Engineer: The target is the protein annotated as RNA signal recognition particle 4.5S RNA.

Its sequence is: MEGMERYVDGFLLPIAKDKVNEYREMAQKSGEIWRELGALEYYECVGDDLDVEDMVSFKKAANASEDETVIFSWVVFESKEHRDRVNEALMSDPRIKEMMESGVEPPFDYRRMAYGGFKTLVRL

The starting minibinder is: SEDEESRVAREFYKEFRQKFWIMGYRYKKLYEDGKISEEEYEELKEKLKEEIDKFVDELKEKLEEIRERRRRQ

Analyst: All the structures and binding changes here are computed predictions, with no measurement to confirm them.

Engineer: Take W to M at binder position 21 with K to L at 60. Loop residue W21 rests against target M26, M100, P106, P107 and Y110 and hydrogen-bonds to the V104 backbone, while K60 grazes target E88 and S92. Would I regret ordering this?

Analyst: Probably; predicted binding gets worse, so the start remains the working design. The variant has no reliable modelled placement. Losing the broad tryptophan ring is a plausible cause, but either replacement could be responsible.

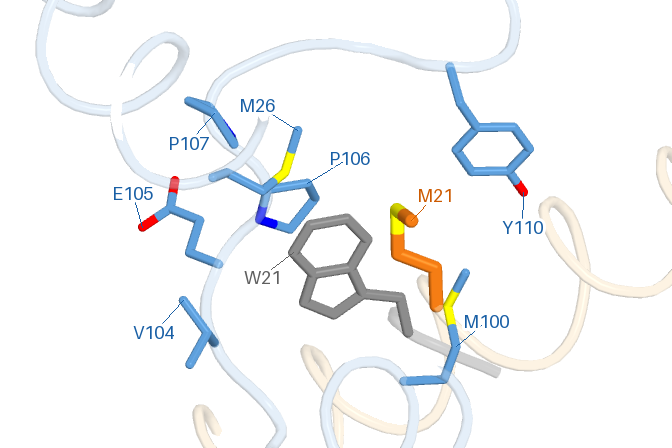
W to M at binder position 21, with the old side chain gray, the new one orange, and target residues including M26, M100 and P106 blue. The close-ups each come from a single predicted structure, whose polar contacts are dashed; the description keeps to bonds found in a majority of the models.

Engineer: Characterise Q to M at position 18 with K to R at 28. Q18, in helix 1, touches target Y110 and R111; K28, in helix 2, touches target G103.

Analyst: Neutral: predicted binding is about the same, and neither is kept. M18 has the same partners, while R28 adds a hydrogen bond to the target's S102 backbone. That bond may do little more than replace one with water.

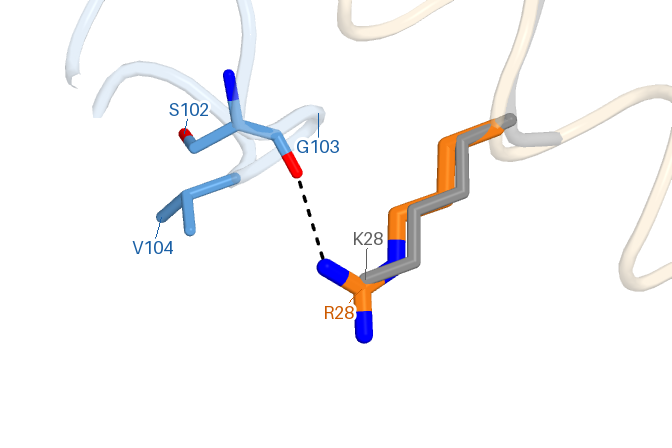
K to R at binder position 28, beside target S102, G103 and V104.

Engineer: F55, in helix 3, lies against target M91. Does F to I at position 55 disrupt association?

Analyst: Yes, predicted association weakens, so F55 stays. No dependable bound arrangement emerges. The smaller, branched isoleucine may fill the space beside the methionine less well than a ring.

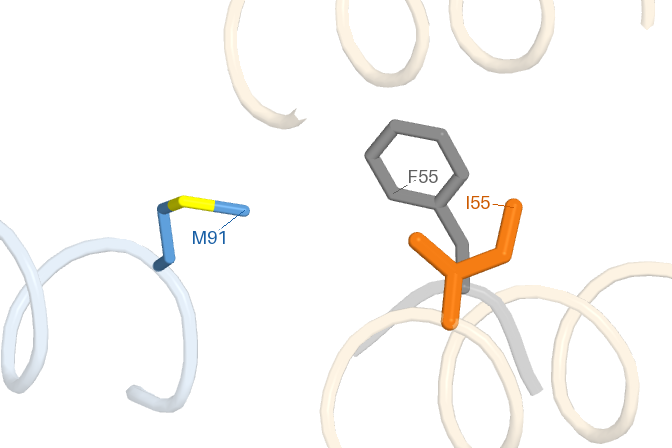
F to I at binder position 55, beside target M91.

Engineer: Up, down, or flat after Q to Y at position 18 and I to W at 22? Q18 meets target Y110 and R111, and loop residue I22 just brushes target P106.

Analyst: Flat, by prediction, and the working design stands. Y18 keeps the same neighbours and W22 settles against target P106. Rings often stack well on proline, but the added bulk brings no evident benefit here.

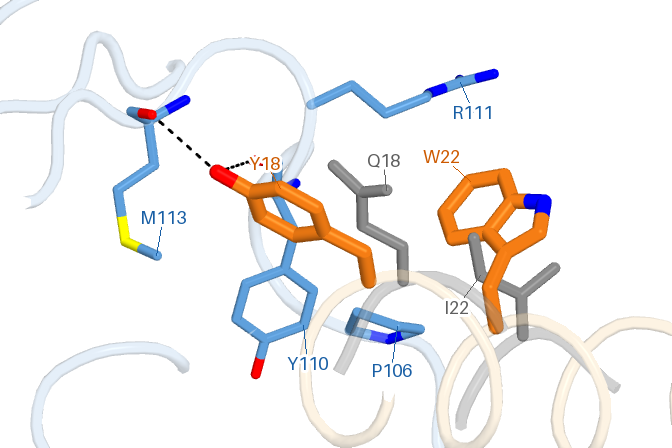
Q to Y at binder position 18 and I to W at 22, with target P106, Y110 and R111.

Engineer: Would I regret R to L at position 17 with L to N at 48? R17 leans on target Y110, and L48, in helix 3, on target E101.

Analyst: Not really; expected binding is essentially unchanged, and neither carries forward. L17 meets target F108, while N48 has no lasting partner. Binder Y13, F16 and F55 leave target M91 as binder F12 reaches it, so gains and losses may offset each other.

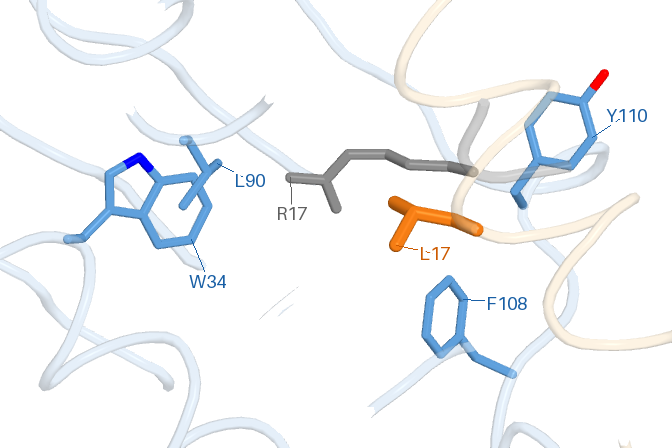
R to L at binder position 17, with target F108 and Y110.

Engineer: F16, in helix 1, sits among target M91, I96 and M100. Characterise F to L at position 16.

Analyst: Unfavourable: predicted binding suffers, and F16 stays. The new contacts are uncertain. Leucine is also hydrophobic, so this patch probably needs the ring's size or shape as well.

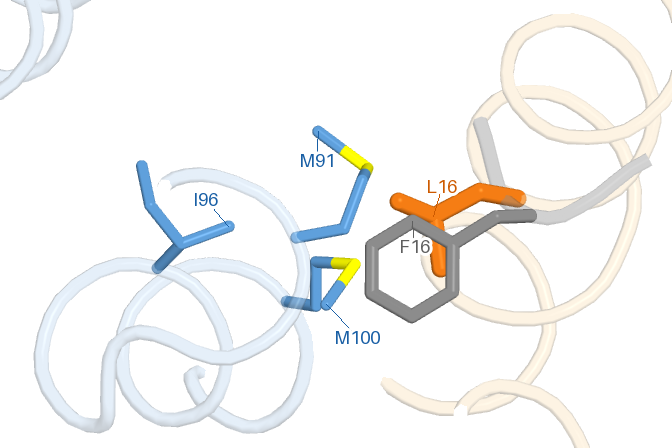
F to L at binder position 16, with target M91, I96 and M100.

Engineer: Does K to E at position 60 disrupt association? This helix 3 lysine only skims target E88 and S92.

Analyst: Yes, association is predicted to suffer, so K60 remains. There is no trustworthy bound structure to inspect, but giving up a positive charge for a negative one near target E88 could be costly even without close contact.

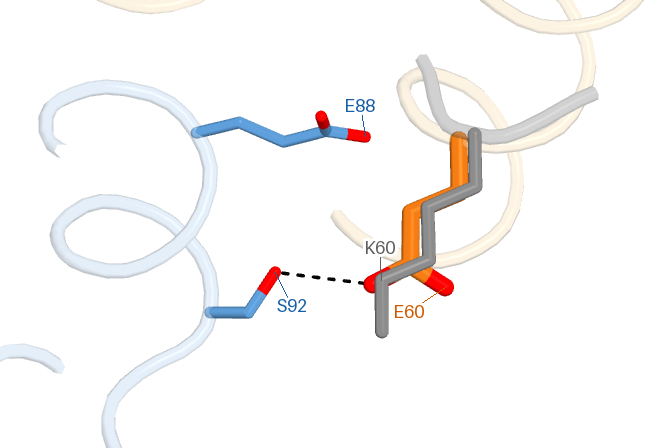
K to E at binder position 60, with target E88 and S92.

Engineer: A9, in helix 1, has no consistent target contact. Up, down, or flat after A to I at position 9?

Analyst: Up, by a large predicted margin, and I9 enters the working design. It lies against target D84. Binder F12 and F20 gain target M91 and M100 respectively, though F55 loses M91. The larger side chain likely fills a gap and helps seat the helix.

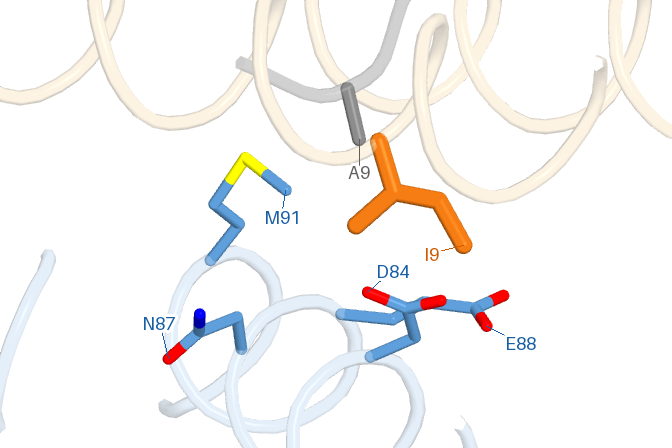
A to I at binder position 9, with target D84, N87, E88 and M91.

Engineer: S6, in the same helix, hydrogen-bonds to target D84. Is S to E at position 6 something I'd regret?

Analyst: Probably; predicted binding gets much worse, so S6 stays. The binder cannot be placed with confidence. Glutamate presumably removes a hydrogen-bond donor while bringing negative charge up to the aspartate.

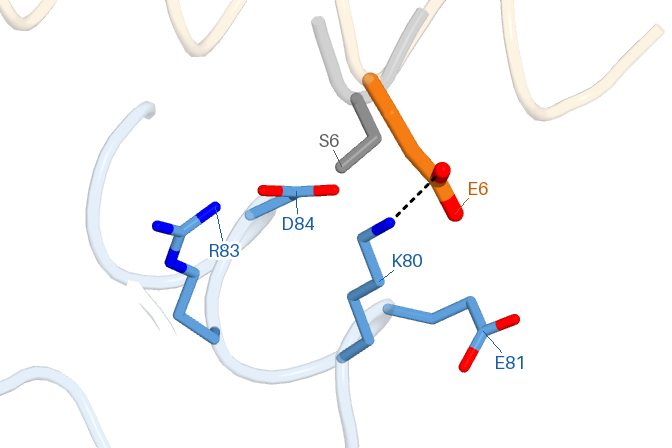
S to E at binder position 6, with target K80, R83 and D84.

Engineer: Characterise I to E at position 9, where isoleucine touches target D84.

Analyst: Strongly unfavourable in the prediction, and I9 is retained. No clear binding geometry emerges. The likely trouble is trading hydrophobic bulk for an acid near target D84 and E88.

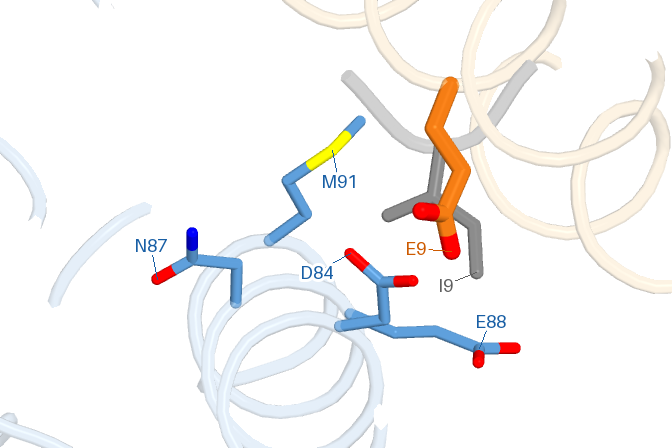
I to E at binder position 9, with target D84, N87 and E88.

Engineer: E5, early in helix 1, has no stable partner on the target. Does E to Y at position 5 disrupt association?

Analyst: Yes, computed association is weaker, so E5 stays. Y5 touches target D84 and hydrogen-bonds to E88, but binder S6 and I9 leave D84 for target R83 and N87. The tyrosine may displace contacts more useful than those it makes.

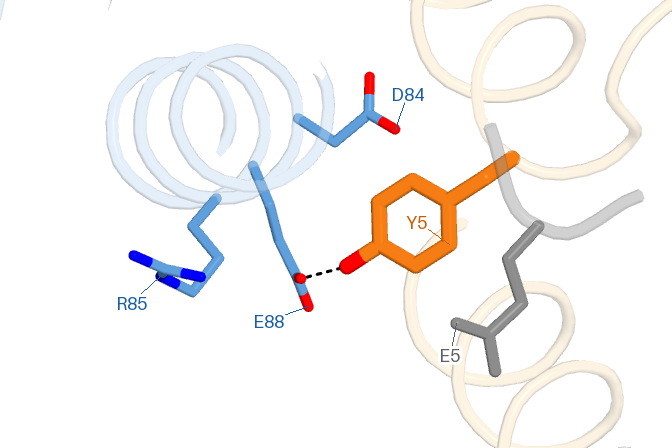
E to Y at binder position 5, with target D84, R85 and E88.

Engineer: Up, down, or flat for W to F at position 21 with I to F at 52? W21 occupies the target patch around M26 and P106; I52, in helix 3, meets target K97.

Analyst: Flat, as modelled, and neither is adopted. F21 contacts target M26, M99, V104, P106 and Y110, while F52 reaches target K97 and M100. Another aromatic ring may suffice at 21, though the replacements could be compensating for each other.

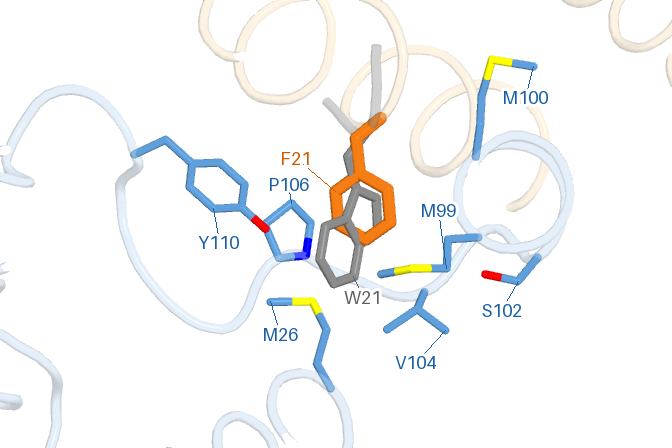
W to F at binder position 21, with target M26, M99, P106 and Y110.

Engineer: K49, in helix 3, lies alongside target K97 and E101. Would I regret K to S at position 49?

Analyst: No, it improves predicted binding, and S49 joins the working design. Serine hydrogen-bonds to both target residues. A hydroxyl can accept from lysine and donate to glutamate, and removing the positive charge beside target K97 may also help.

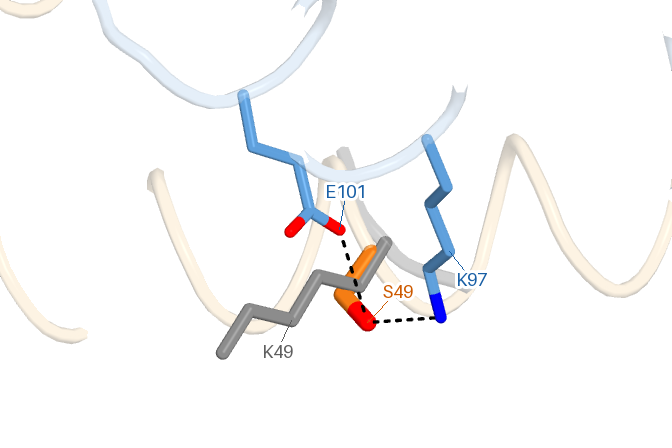
K to S at binder position 49, with target K97 and E101.

Engineer: Characterise Q to W at position 18 with I to F at 52. Q18 now touches target Y110 and makes a backbone hydrogen bond with it; I52 touches target K97 and E101.

Analyst: Very unfavourable: predicted binding falls sharply, and both are dropped. W18 meets target Y110 and R111, and F52 meets target K97 and M100. Meanwhile binder I9 loses target D84, and binder Y13 and F16 lose target M91. The combined bulk may shift helix 1, but neither replacement can be blamed alone.

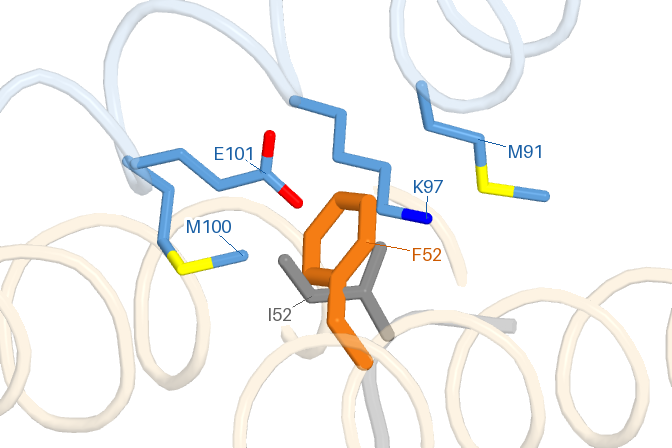
I to F at binder position 52, with target K97, M100 and E101.

Engineer: F20, at the end of helix 1, rests on target M100. Does F to L at position 20 disrupt association?

Analyst: Yes, severely in the prediction, so F20 stays. L20 still reaches M100, but binder W21 loses target M100 and P107. The phenylalanine may help hold its neighbour in place.

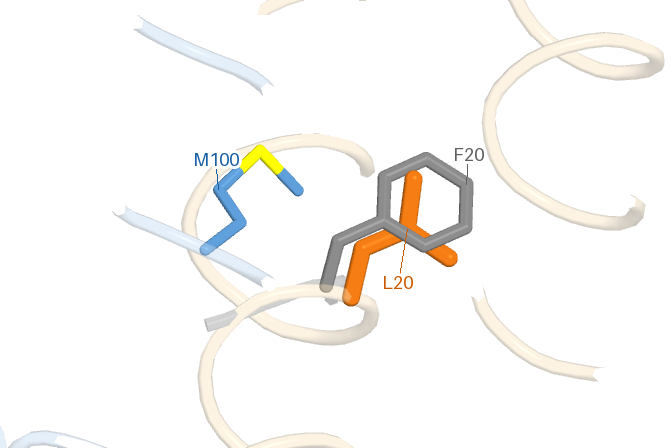
F to L at binder position 20, beside target M100.

Engineer: Up, down, or flat after V to L at position 56 and L to D at 63? Along helix 3, V56 touches target S92 and L63 touches target E88.

Analyst: Down, with a large predicted loss, so neither is kept. L56 only grazes target M91, D63 sits near the negative target E88, and binder S6 and I9 lose target D84. Charge repulsion is a reasonable suspect, although the larger residue at 56 may contribute.

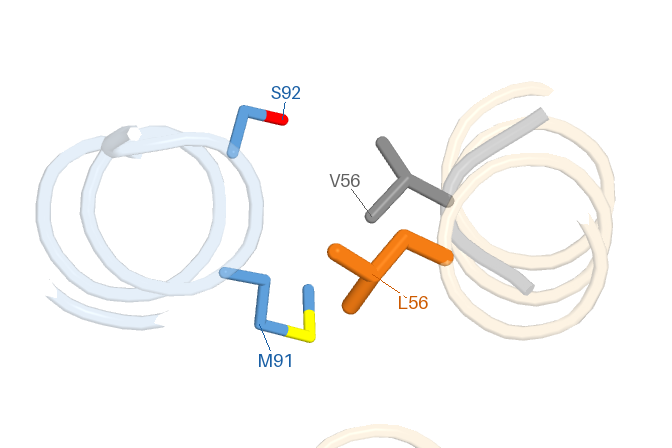
V to L at binder position 56, with target M91 and S92.

Engineer: Y25, in helix 2, covers target V104, E105 and P106. Would I regret ordering Y to F at position 25?

Analyst: Not really; computed binding is about the same, and Y25 remains. F25 keeps those contacts, suggesting that the ring matters more to this target loop than the hydroxyl.

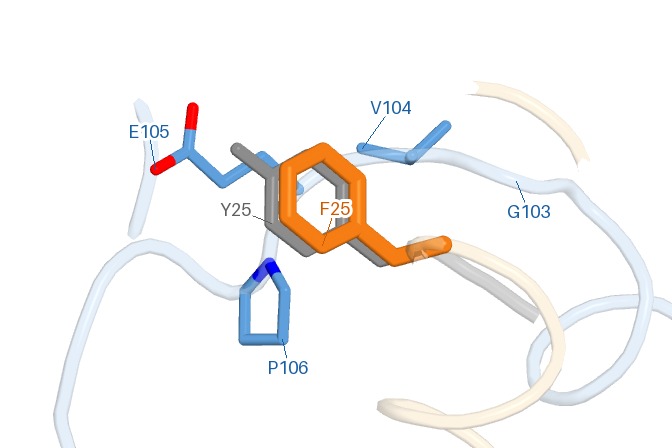
Y to F at binder position 25, with target V104, E105 and P106.

Engineer: Characterise Y to Q at position 13 with I to G at 22. Y13, in helix 1, contacts target N87, M91 and Y115; I22 now contacts target P106 and Y110.

Analyst: Favourable: predicted binding improves, and both enter the working design. Q13 keeps target N87 and M91, while G22 scarcely reaches P106. Binder W21 gains target F108 and Y110, giving up P107 and its hydrogen bond to V104. Smaller residues may let the interface resettle, but the contacts don't clearly explain the gain or which replacement supplies it.

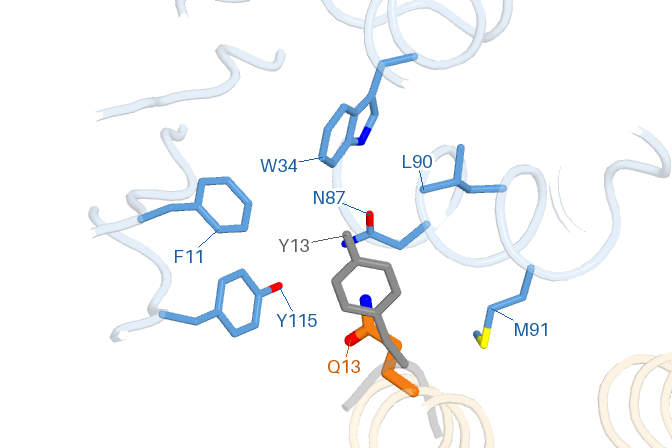
Y to Q at binder position 13, with target N87, M91 and Y115.

Engineer: Does V to N at position 56 disrupt association? The valine sits against target S92.

Analyst: No, predicted association is essentially unaffected, and V56 stays. N56 keeps S92 and hydrogen-bonds to the target's M91 backbone, perhaps just repaying the cost of taking the amide out of water.

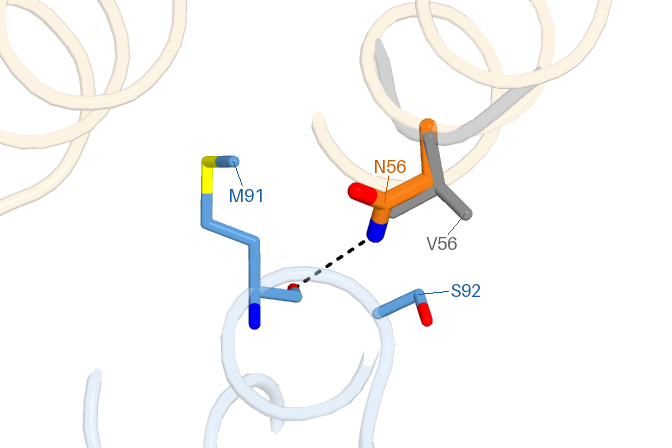
V to N at binder position 56, with target M91 and S92.

Engineer: Which design ranks highest overall?

Analyst: The one carrying A to I at position 9, Y to Q at 13, I to G at 22 and K to S at 49. It is predicted to bind far better than the start, with a confidently modelled interface.

Its sequence is: SEDEESRVIREFQKEFRQKFWGMGYRYKKLYEDGKISEEEYEELKEKLSEEIDKFVDELKEKLEEIRERRRRQ

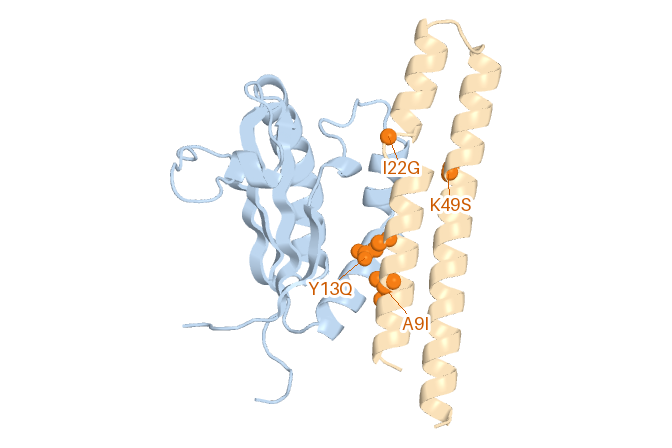
The whole final complex, with the target pale blue, the binder pale orange, and side chains that differ from the start as orange spheres.

Engineer: What does this target want from a binder?

Analyst: The predictions favour an aromatic centre: binder F12, F16 and F20 over the target's M91, I96 and M100 patch, W21 among target M26, M100, P106, F108 and Y110, and a ring at 25 along the target loop. Leucine is a poor substitute at 16 or 20, as is isoleucine at 55.

Around that centre, they favour serine at 6 and isoleucine at 9 facing target D84, and serine at 49 bridging target K97 and E101. Binder Q13 and G22 are favoured as a pair. Binder D53 and R67 supply modelled salt bridges to target K97 and E88, though no variant tests them.

The predictions argue against acids facing target D84 and E88, at binder positions 6, 9, 60 and possibly 63. They also discourage bulk that disturbs the contacts of helix 1, such as tyrosine at 5, or tryptophan at 18 combined with phenylalanine at 52.